Scientist: Which surface of the target does this nanobody cover?

Colleague: A patch of the phosphocarrier protein HPr from Eubacteriales, where helices, a strand and nearby loops meet. All structures here are computed, so every effect on binding is a prediction rather than a measurement.

Scientist: The target sequence is: MVSQKVTIKNPTGLHLRPAGILCKKAMQYRSSIRFRFRNTTANAKSVLSVLGACVKAGDEIEFFCEGSDEKEALTDIVKLVEDGLGE

The starting nanobody is: QLQLVESGGGLVQAGGSLRLSCTASGSSKAMGWFRQGPGKEREFVAVIFRSSGDTYYVDSVKGRFTISRDNAKNTLYLQMNSLKSEDTAVYYCAALVLRRGEAYEYWGKGTRVTVSS

Predicted structure:
Amino acid sequence: MVSQKVTIKNPTGLHLRPAGILCKKAMQYRSSIRFRFRNTTANAKSVLSVLGACVKAGDEIEFFCEGSDEKEALTDIVKLVEDGLGE
Amino acid sequence: QLQLVESGGGLVQAGGSLRLSCTASGSSKAMGWFRQGPGKEREFVAVIFRSSGDTYYVDSVKGRFTISRDNAKNTLYLQMNSLKSEDTAVYYCAALVLRRGEAYEYWGKGTRVTVSS
């Protein structure tokens, strides 16, 4: 299992469109991909779960990837978030 | 744990309307609709949050679909207007429940919507 903290920089946070972009990327990997924010752990492969975490611009979250492609998944997810999730 | 039962699916002509219902056995933080068209992956359609009442829609249904809920009856609705053939799918009700900081998703069995041209 690998993990990394990242700050959400895009203006709308993990709203519908950024959440959908994150979910589509996460679905490309076999590993489980989750993140922790405050008292919530969310499944990055589920738009409903991501939206339910209520992450906003400026919030720091921690991704956890576990599986055969965990390193590649974490790298790609972090880059996608740092690139602004399409915003 | 949480049970979700959809109803209201059927056959409708393009341009027509349908209303889907989903009855839940308990309360949830959020409820939503997903759909899976023939040969496609399941996709998000709409969500409504219990506390804020905030709603979100996939772009392809904005202005045509309206999500709503009756919290007293634990019932979720999807009003679908101006239906198109690409709306043909099995529609799934989903609910998000938080327990001790963990998010749990519950899913219904789905209700079939067929839009004929």
């Amino acid at each position: 299992m690998v993990s990394q903290k990242v700050t959400i920089k895009n203006p709308t946070g993990l709203h519908l469109r950024p959440a959908g972009i994150l979910c589509k990327k996460a679905m490309q990997y076999r590993s489980s991909i989750r993140f922790r924010f405050r008292n919530t752990t969310a499944n990055a492969k589920s738009v409903l779960s991501v939206l339910g975490a209520c992450v906003k611009a400026g919030d720091e979250i921690e991704f956890f990837c576990e599986g055969s492609d965990e390193k590649e998944a974490l790298t790609d997810i972090v880059k996608l978030v740092e690139d602004g999730l399409g915003e | 744990q949480l049970q979700l039962v959809e109803s209201g699916g059927g056959l409708v002509q393009a341009g027509g309307s349908l209303r889907l219902s989903c009855t839940a056995s308990g309360s949830s933080k959020a409820m939503g609709w997903f759909r899976q068209g023939p040969g496609k992956e399941r996709e998000f359609v709409a969500v409504i949050f219990r506390s804020s009442g905030d709603t979100y829609y996939v772009d392809s249904v904005k202005g045509r679909f309206t999500i709503s809920r009756d919290n007293a009856k634990n019932t979720l609705y999807l009003q679908m207007n101006s239906l198109k053939s690409e709306d043909t799918a099995v529609y799934y009700c989903a609910a998000l429940v938080l327990r001790r900081g963990e998010a749990y998703e519950y899913w219904g069995k789905g209700t079939r919507v067929t839009v004929s041209s």

Numbering runs sequentially along each chain, with no antibody scheme. Each step mutates the parent, the best binder so far. Does G101M, in the CDR3 loop, make it hold the target more tightly?

Colleague: The starting binder has no reliable placement, so its Gly101 has no assignable contacts. Seemingly not; the predicted grip stays similar, and the parent stands. Met101 rests against target Asn39, to no evident benefit.

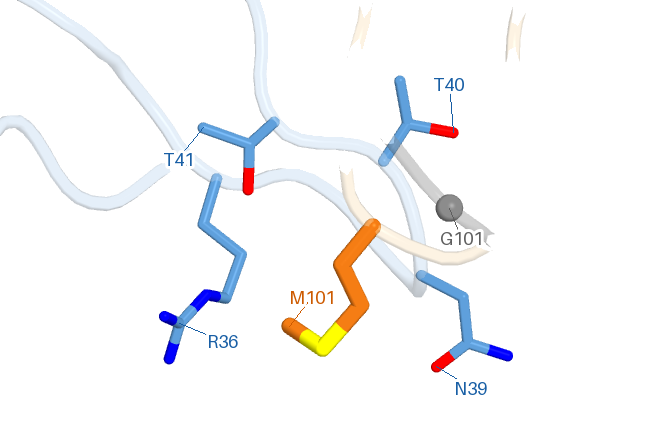
G101M near target Arg36, Asn39, Thr40 and Thr41, with the old side chain gray, the new one orange and target residues blue. Throughout, dashed lines are the polar contacts of just the one model drawn; the discussion ignores those that don't recur across predictions.

Scientist: Which direction does affinity move with Y56R, at the edge of CDR2?

Colleague: Binder Tyr56's contacts are likewise unknown. Predicted affinity stays about level, so tyrosine remains. Arg56 lies against target His15 and hydrogen-bonds to it, which apparently adds little.

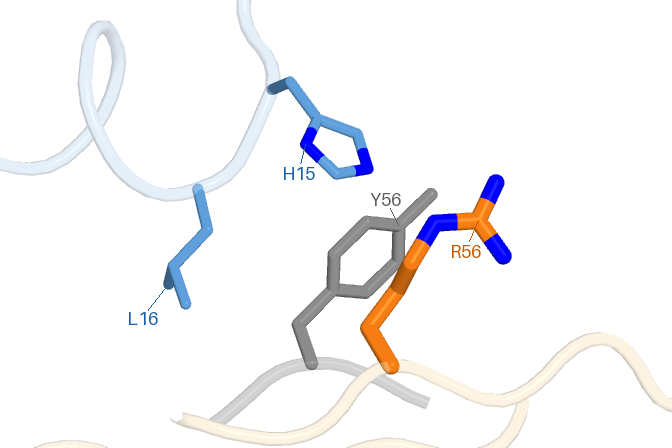
Y56R beside target His15 and Leu16.

Scientist: Does A30L, in CDR1, reduce the binder's hold?

Colleague: Binder Ala30 cannot be placed on the target either. No, the predicted hold becomes firmer, and this is the new parent. Leu30 packs against target Leu48, probably covering a greasy helix surface that alanine is too short to reach.

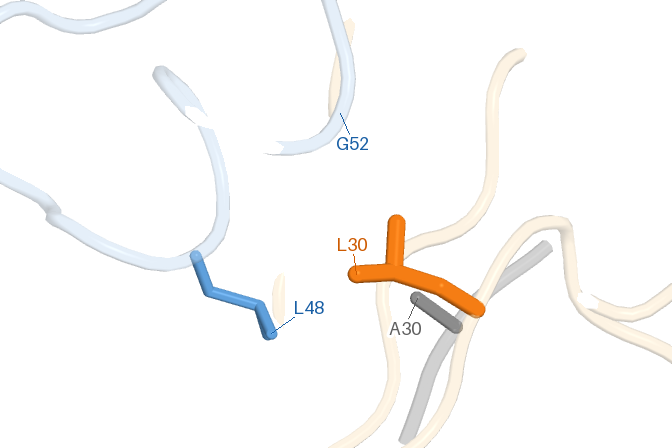
A30L with target Leu48 and Gly52.

Scientist: In CDR3, binder Arg100 has no stable partner, and Ala103 only grazes target Thr41 and Ser49. Does R100G/A103F hold on more tightly?

Colleague: Seemingly yes, by prediction, and both mutations carry forward. Gly100 also lacks a lasting contact, but Phe103 spreads over target Thr40, Ala42, Gly52 and Ala53. Binder Lys29 trades its hydrogen bond to the target Gly52 backbone for packing. These small target residues plausibly leave room for a ring, though neither mutation is tested alone.

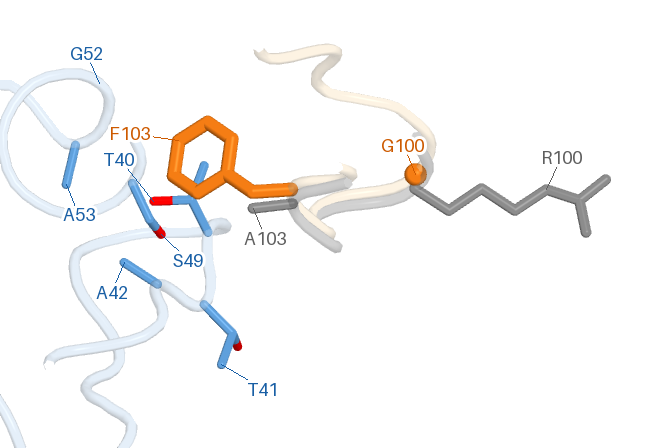
R100G/A103F with target Thr40, Thr41, Ala42, Ser49, Gly52 and Ala53.

Scientist: So binder Lys29 now leans on target Gly52. Which way does affinity go with K29N?

Colleague: Downward in the prediction, so lysine stays. Asn29 finds no consistent partner, and binder Phe49 loses touch with target Cys54. Asparagine may be too short to span the gap.

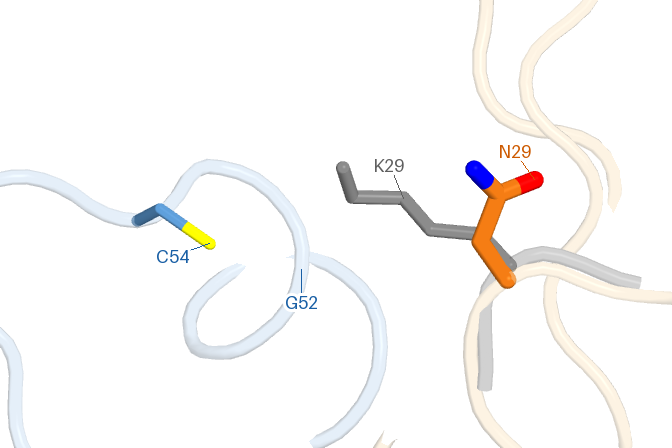
K29N near target Gly52 and Cys54.

Scientist: Binder Ala95, at the base of CDR3, brushes target Leu48, while Phe103 covers its patch of small residues. Does A95Y/F103Y weaken the hold?

Colleague: Yes, the modelled hold is reduced, and neither is kept. Tyr95 still only skims Leu48. Tyr103 retains the ring's contacts, adds target Thr41 and hydrogen-bonds to the Gly52 backbone, where binder Lys29 switches from packing back to a hydrogen bond. The contacts don't explain the loss or show which mutation causes it.

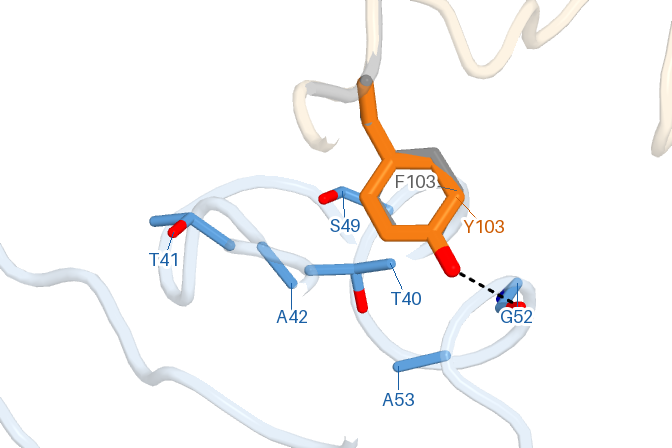
F103Y among target Thr40, Thr41, Ala42, Ser49, Gly52 and Ala53.

Scientist: With binder Leu30 on target Leu48 and Phe103 on that same patch, does L30I/F103M grip more tightly?

Colleague: Seemingly not; its predicted grip loosens, and the parent stands. Ile30 still meets Leu48, and Met103 covers the patch plus target Ser49, but binder Phe34 comes off Leu48. Either side chain might fit less well despite staying hydrophobic.

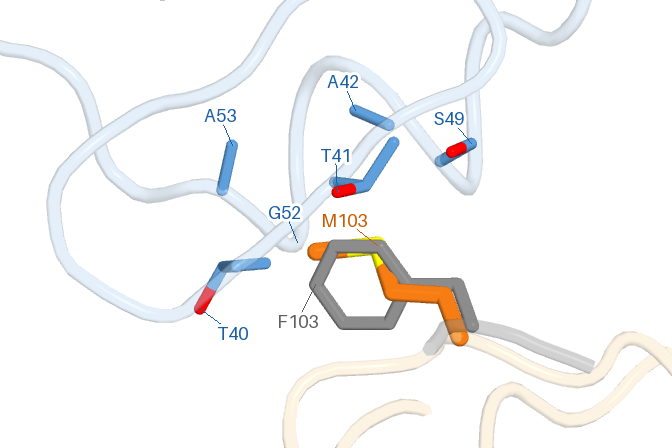
F103M among target Thr40, Thr41, Ala42, Ser49, Gly52 and Ala53.

Scientist: Binder Gly101 now hydrogen-bonds to target Thr41, backbone to backbone. Where does affinity move with G101D?

Colleague: Downward, as computed, so glycine remains. Asp101 keeps that bond, touches target Asn39 and forms a salt bridge with target Arg36. Those gains don't account for a decline; perhaps the loop prefers glycine's flexibility, or stripping water from the charge costs more than the bridge repays.

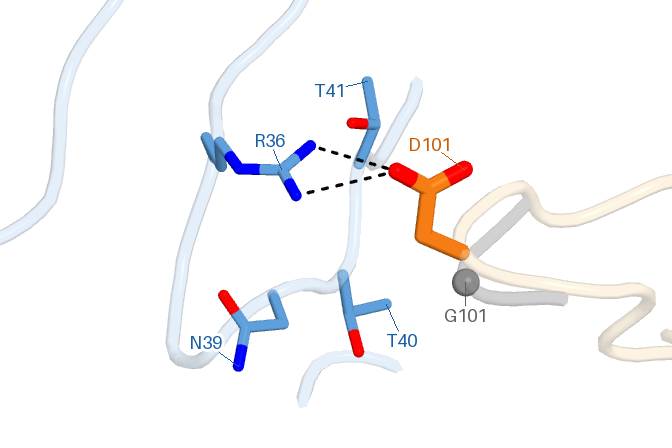
G101D with target Arg36, Asn39, Thr40 and Thr41.

Scientist: Binder Leu98, in CDR3, rests on target Thr40. Does L98Q reduce the hold?

Colleague: No, the predicted hold becomes firmer, and Gln98 joins the parent. It hydrogen-bonds to Thr40, while binder Lys29 regains its bond to the target Gly52 backbone. An amide likely suits threonine's hydroxyl better than a purely greasy neighbor does.

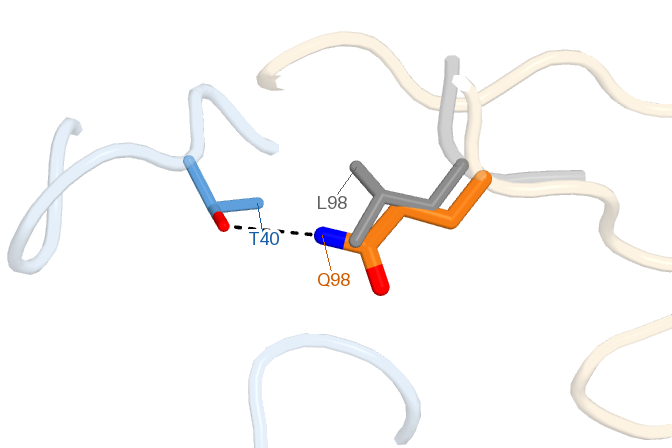
L98Q beside target Thr40.

Scientist: Further along CDR3, binder Glu105 hydrogen-bonds to Ser46 in a target loop. Does the E105F variant hold on more tightly?

Colleague: Seemingly not; its predicted grip loosens sharply, and it is dropped. The binder can no longer be placed reliably. Phenylalanine cannot replace that hydrogen bond, and its bulk may also interfere.

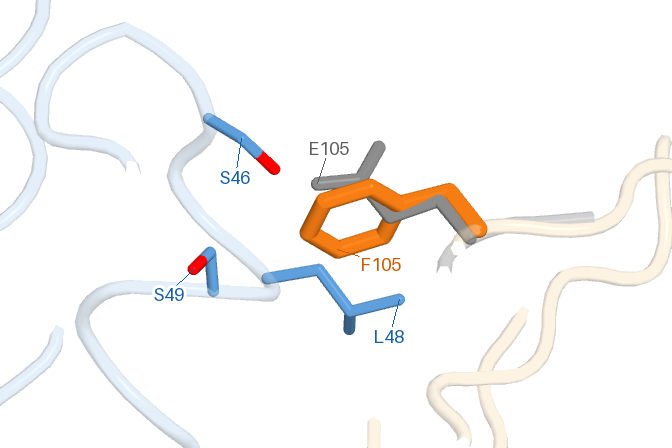
E105F near target Ser46, Leu48 and Ser49.

Scientist: Binder Gly101 still pairs with the target Thr41 backbone. Which direction does G101D take affinity with Gln98 present?

Colleague: Downward again in the prediction, leaving the parent unchanged. Asp101 preserves the backbone bond and once more pairs with target Arg36. A salt bridge alone appears a poor reason to give up this glycine.

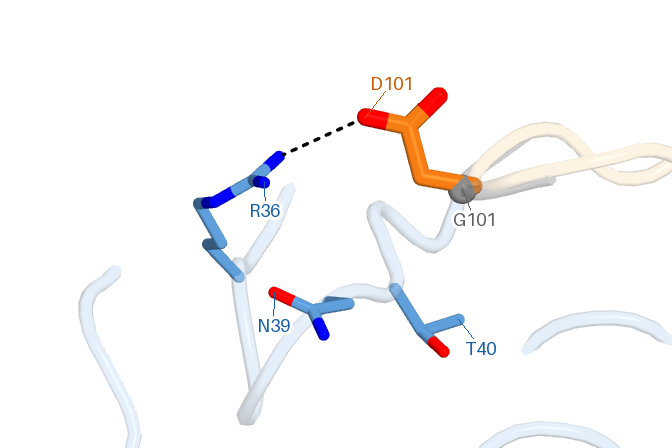
G101D with target Arg36, Asn39 and Thr40.

Scientist: Binder Phe103 now lies across target Thr40, Ala42, Ser49, Gly52 and Ala53. Does F103N weaken the hold?

Colleague: Yes, the computed hold is greatly reduced, so phenylalanine stays. Asn103 hydrogen-bonds to target Ser49 and the Thr41 backbone, but the broad packing disappears. Polar bonds from a small side chain probably cannot make up for the uncovered surface.

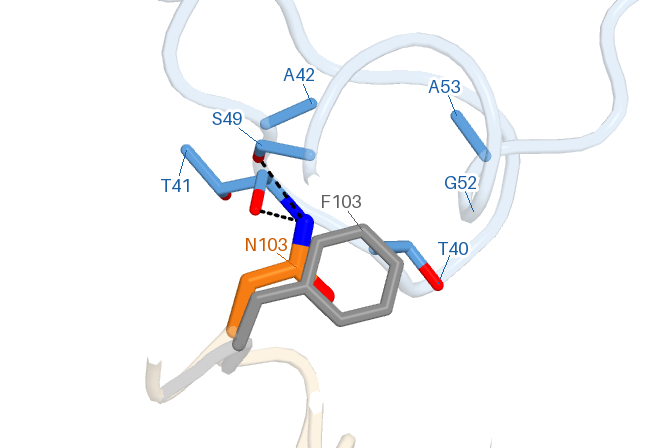
F103N among target Thr40, Thr41, Ala42, Ser49, Gly52 and Ala53.

Scientist: G101D/E105F changes the binder residues bonded to target Thr41 and Ser46. Does that pair give a tighter grip?

Colleague: Seemingly not; the modelled grip is far looser, and both are discarded. No dependable arrangement emerges to supply contacts. E105F does as much alone, and Asp101 offers no apparent rescue.

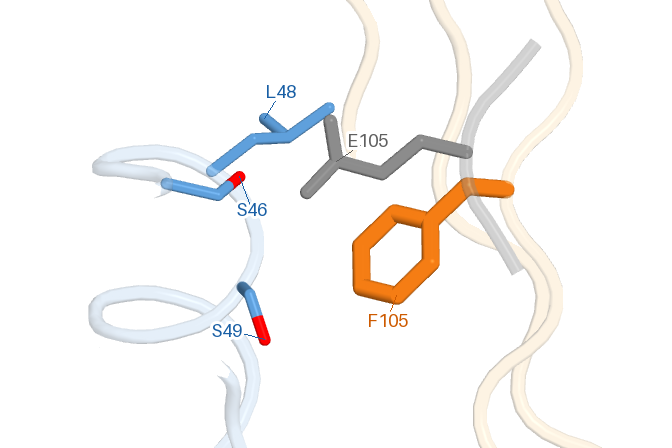
E105F, from the paired mutation, near target Ser46, Leu48 and Ser49.

Scientist: Binder Leu96, early in CDR3, sits against target Leu48 and Ser49. Which way does affinity move with L96F?

Colleague: Steeply downward, by prediction, so leucine is retained. The variant has no trustworthy position on the target. A rigid ring may be too large for the space against this helix.

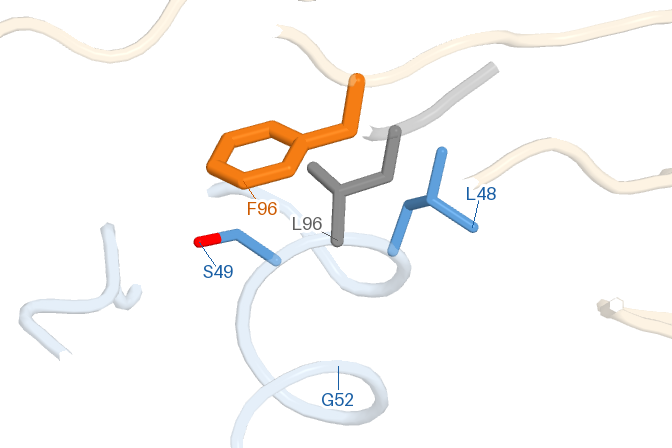
L96F with target Leu48, Ser49 and Gly52.

Scientist: Returning to binder Glu105 and its bond to target Ser46, does E105N reduce the hold?

Colleague: Yes, the expected hold is reduced, and glutamate stays. Asn105 still bonds to Ser46, and binder Leu30 picks up target Leu51, but binder Gln98 loses its bond to target Thr40. Glutamate's reach or charge may help position the whole loop.

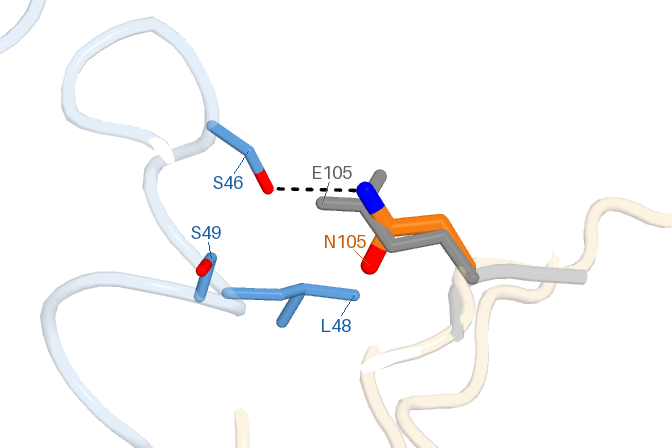
E105N near target Ser46, Leu48 and Ser49.

Scientist: Binder Leu30 meets target Leu48, and Phe103 spans the strand and helix. Does L30D/F103K hold on more tightly?

Colleague: Seemingly not; its predicted grip loosens drastically, and the parent stands. The binder's placement becomes too uncertain to read. Burying charges on largely nonpolar surfaces is probably costly, though their shares of the loss can't be separated.

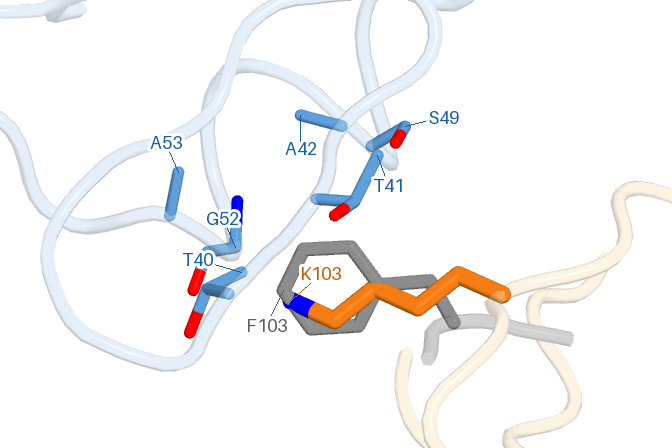
F103K among target Thr40, Thr41, Ala42, Ser49, Gly52 and Ala53.

Scientist: Where does affinity move with L30I alone, replacing that leucine on target Leu48?

Colleague: Essentially nowhere; the prediction stays put, as does the parent. Ile30 packs against target Leu51 instead, and binder Gln98 loses its bond to target Thr40. Either hydrophobic residue seems acceptable. That points toward methionine in the L30I/F103M loss, although the parent differs between these steps.

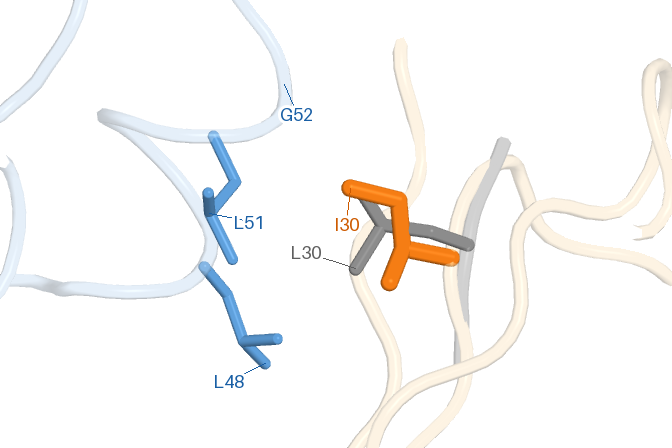
L30I with target Leu48, Leu51 and Gly52.

Scientist: Does F103H reduce the hold, given binder Phe103's packing against target Thr40, Ala42, Ser49, Gly52 and Ala53?

Colleague: No, the predicted hold is about the same, and the parent keeps phenylalanine. His103 packs against Thr40, Ser49 and Gly52, and hydrogen-bonds to Ser49's side chain and backbone. Its flat ring plausibly preserves enough coverage for those bonds to offset the lost alanine contacts.

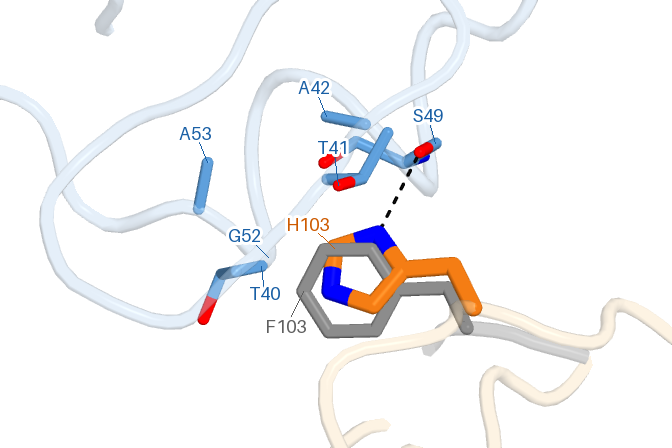
F103H among target Thr40, Thr41, Ala42, Ser49, Gly52 and Ala53.

Scientist: Which design comes out best overall?

Colleague: The one carrying A30L/L98Q/R100G/A103F. It is predicted to bind far better than the start, with moderate confidence in its interface. Its sequence is: QLQLVESGGGLVQAGGSLRLSCTASGSSKLMGWFRQGPGKEREFVAVIFRSSGDTYYVDSVKGRFTISRDNAKNTLYLQMNSLKSEDTAVYYCAALVQRGGEFYEYWGKGTRVTVSS

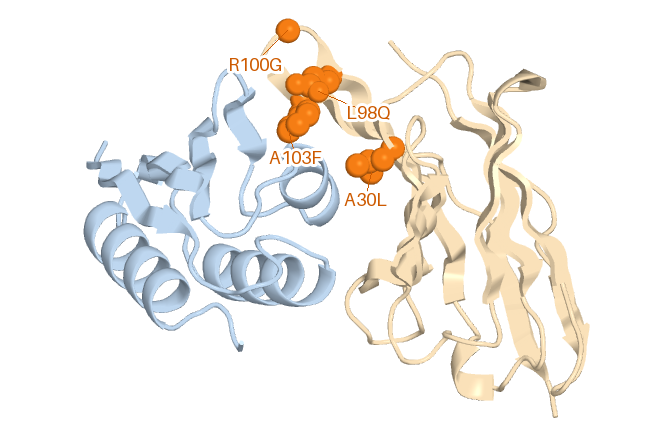
The final complex, with the target pale blue, the binder pale orange and side chains that differ from the start as orange spheres.

Scientist: What does this target want from a binder?

Colleague: The predictions favor hydrophobic cover around target Leu48, supplied by binder Leu30, Phe34 and Leu96, with isoleucine tolerated at 30. Nearby, binder Phe49 meets target Leu51, binder Phe44 meets target Leu16, and binder Tyr56 covers target His15 and Leu16. At binder position 103, they favor a flat ring, phenylalanine or histidine, over the small residues between strand and helix.

Around that packing, they favor hydrogen bonds from binder Gln98 to target Thr40 and from binder Glu105 to target Ser46, with binder Lys29 and Gly101 bonding to the target backbone at Gly52 and Thr41, respectively.

In the binder, they argue against phenylalanine at 96 or 105, asparagine at 29, 103 or 105, aspartate at 101, and charges placed together at 30 and 103. An added hydrogen bond or salt bridge is not enough to expect tighter binding; the side chain's size and shape appear to matter too.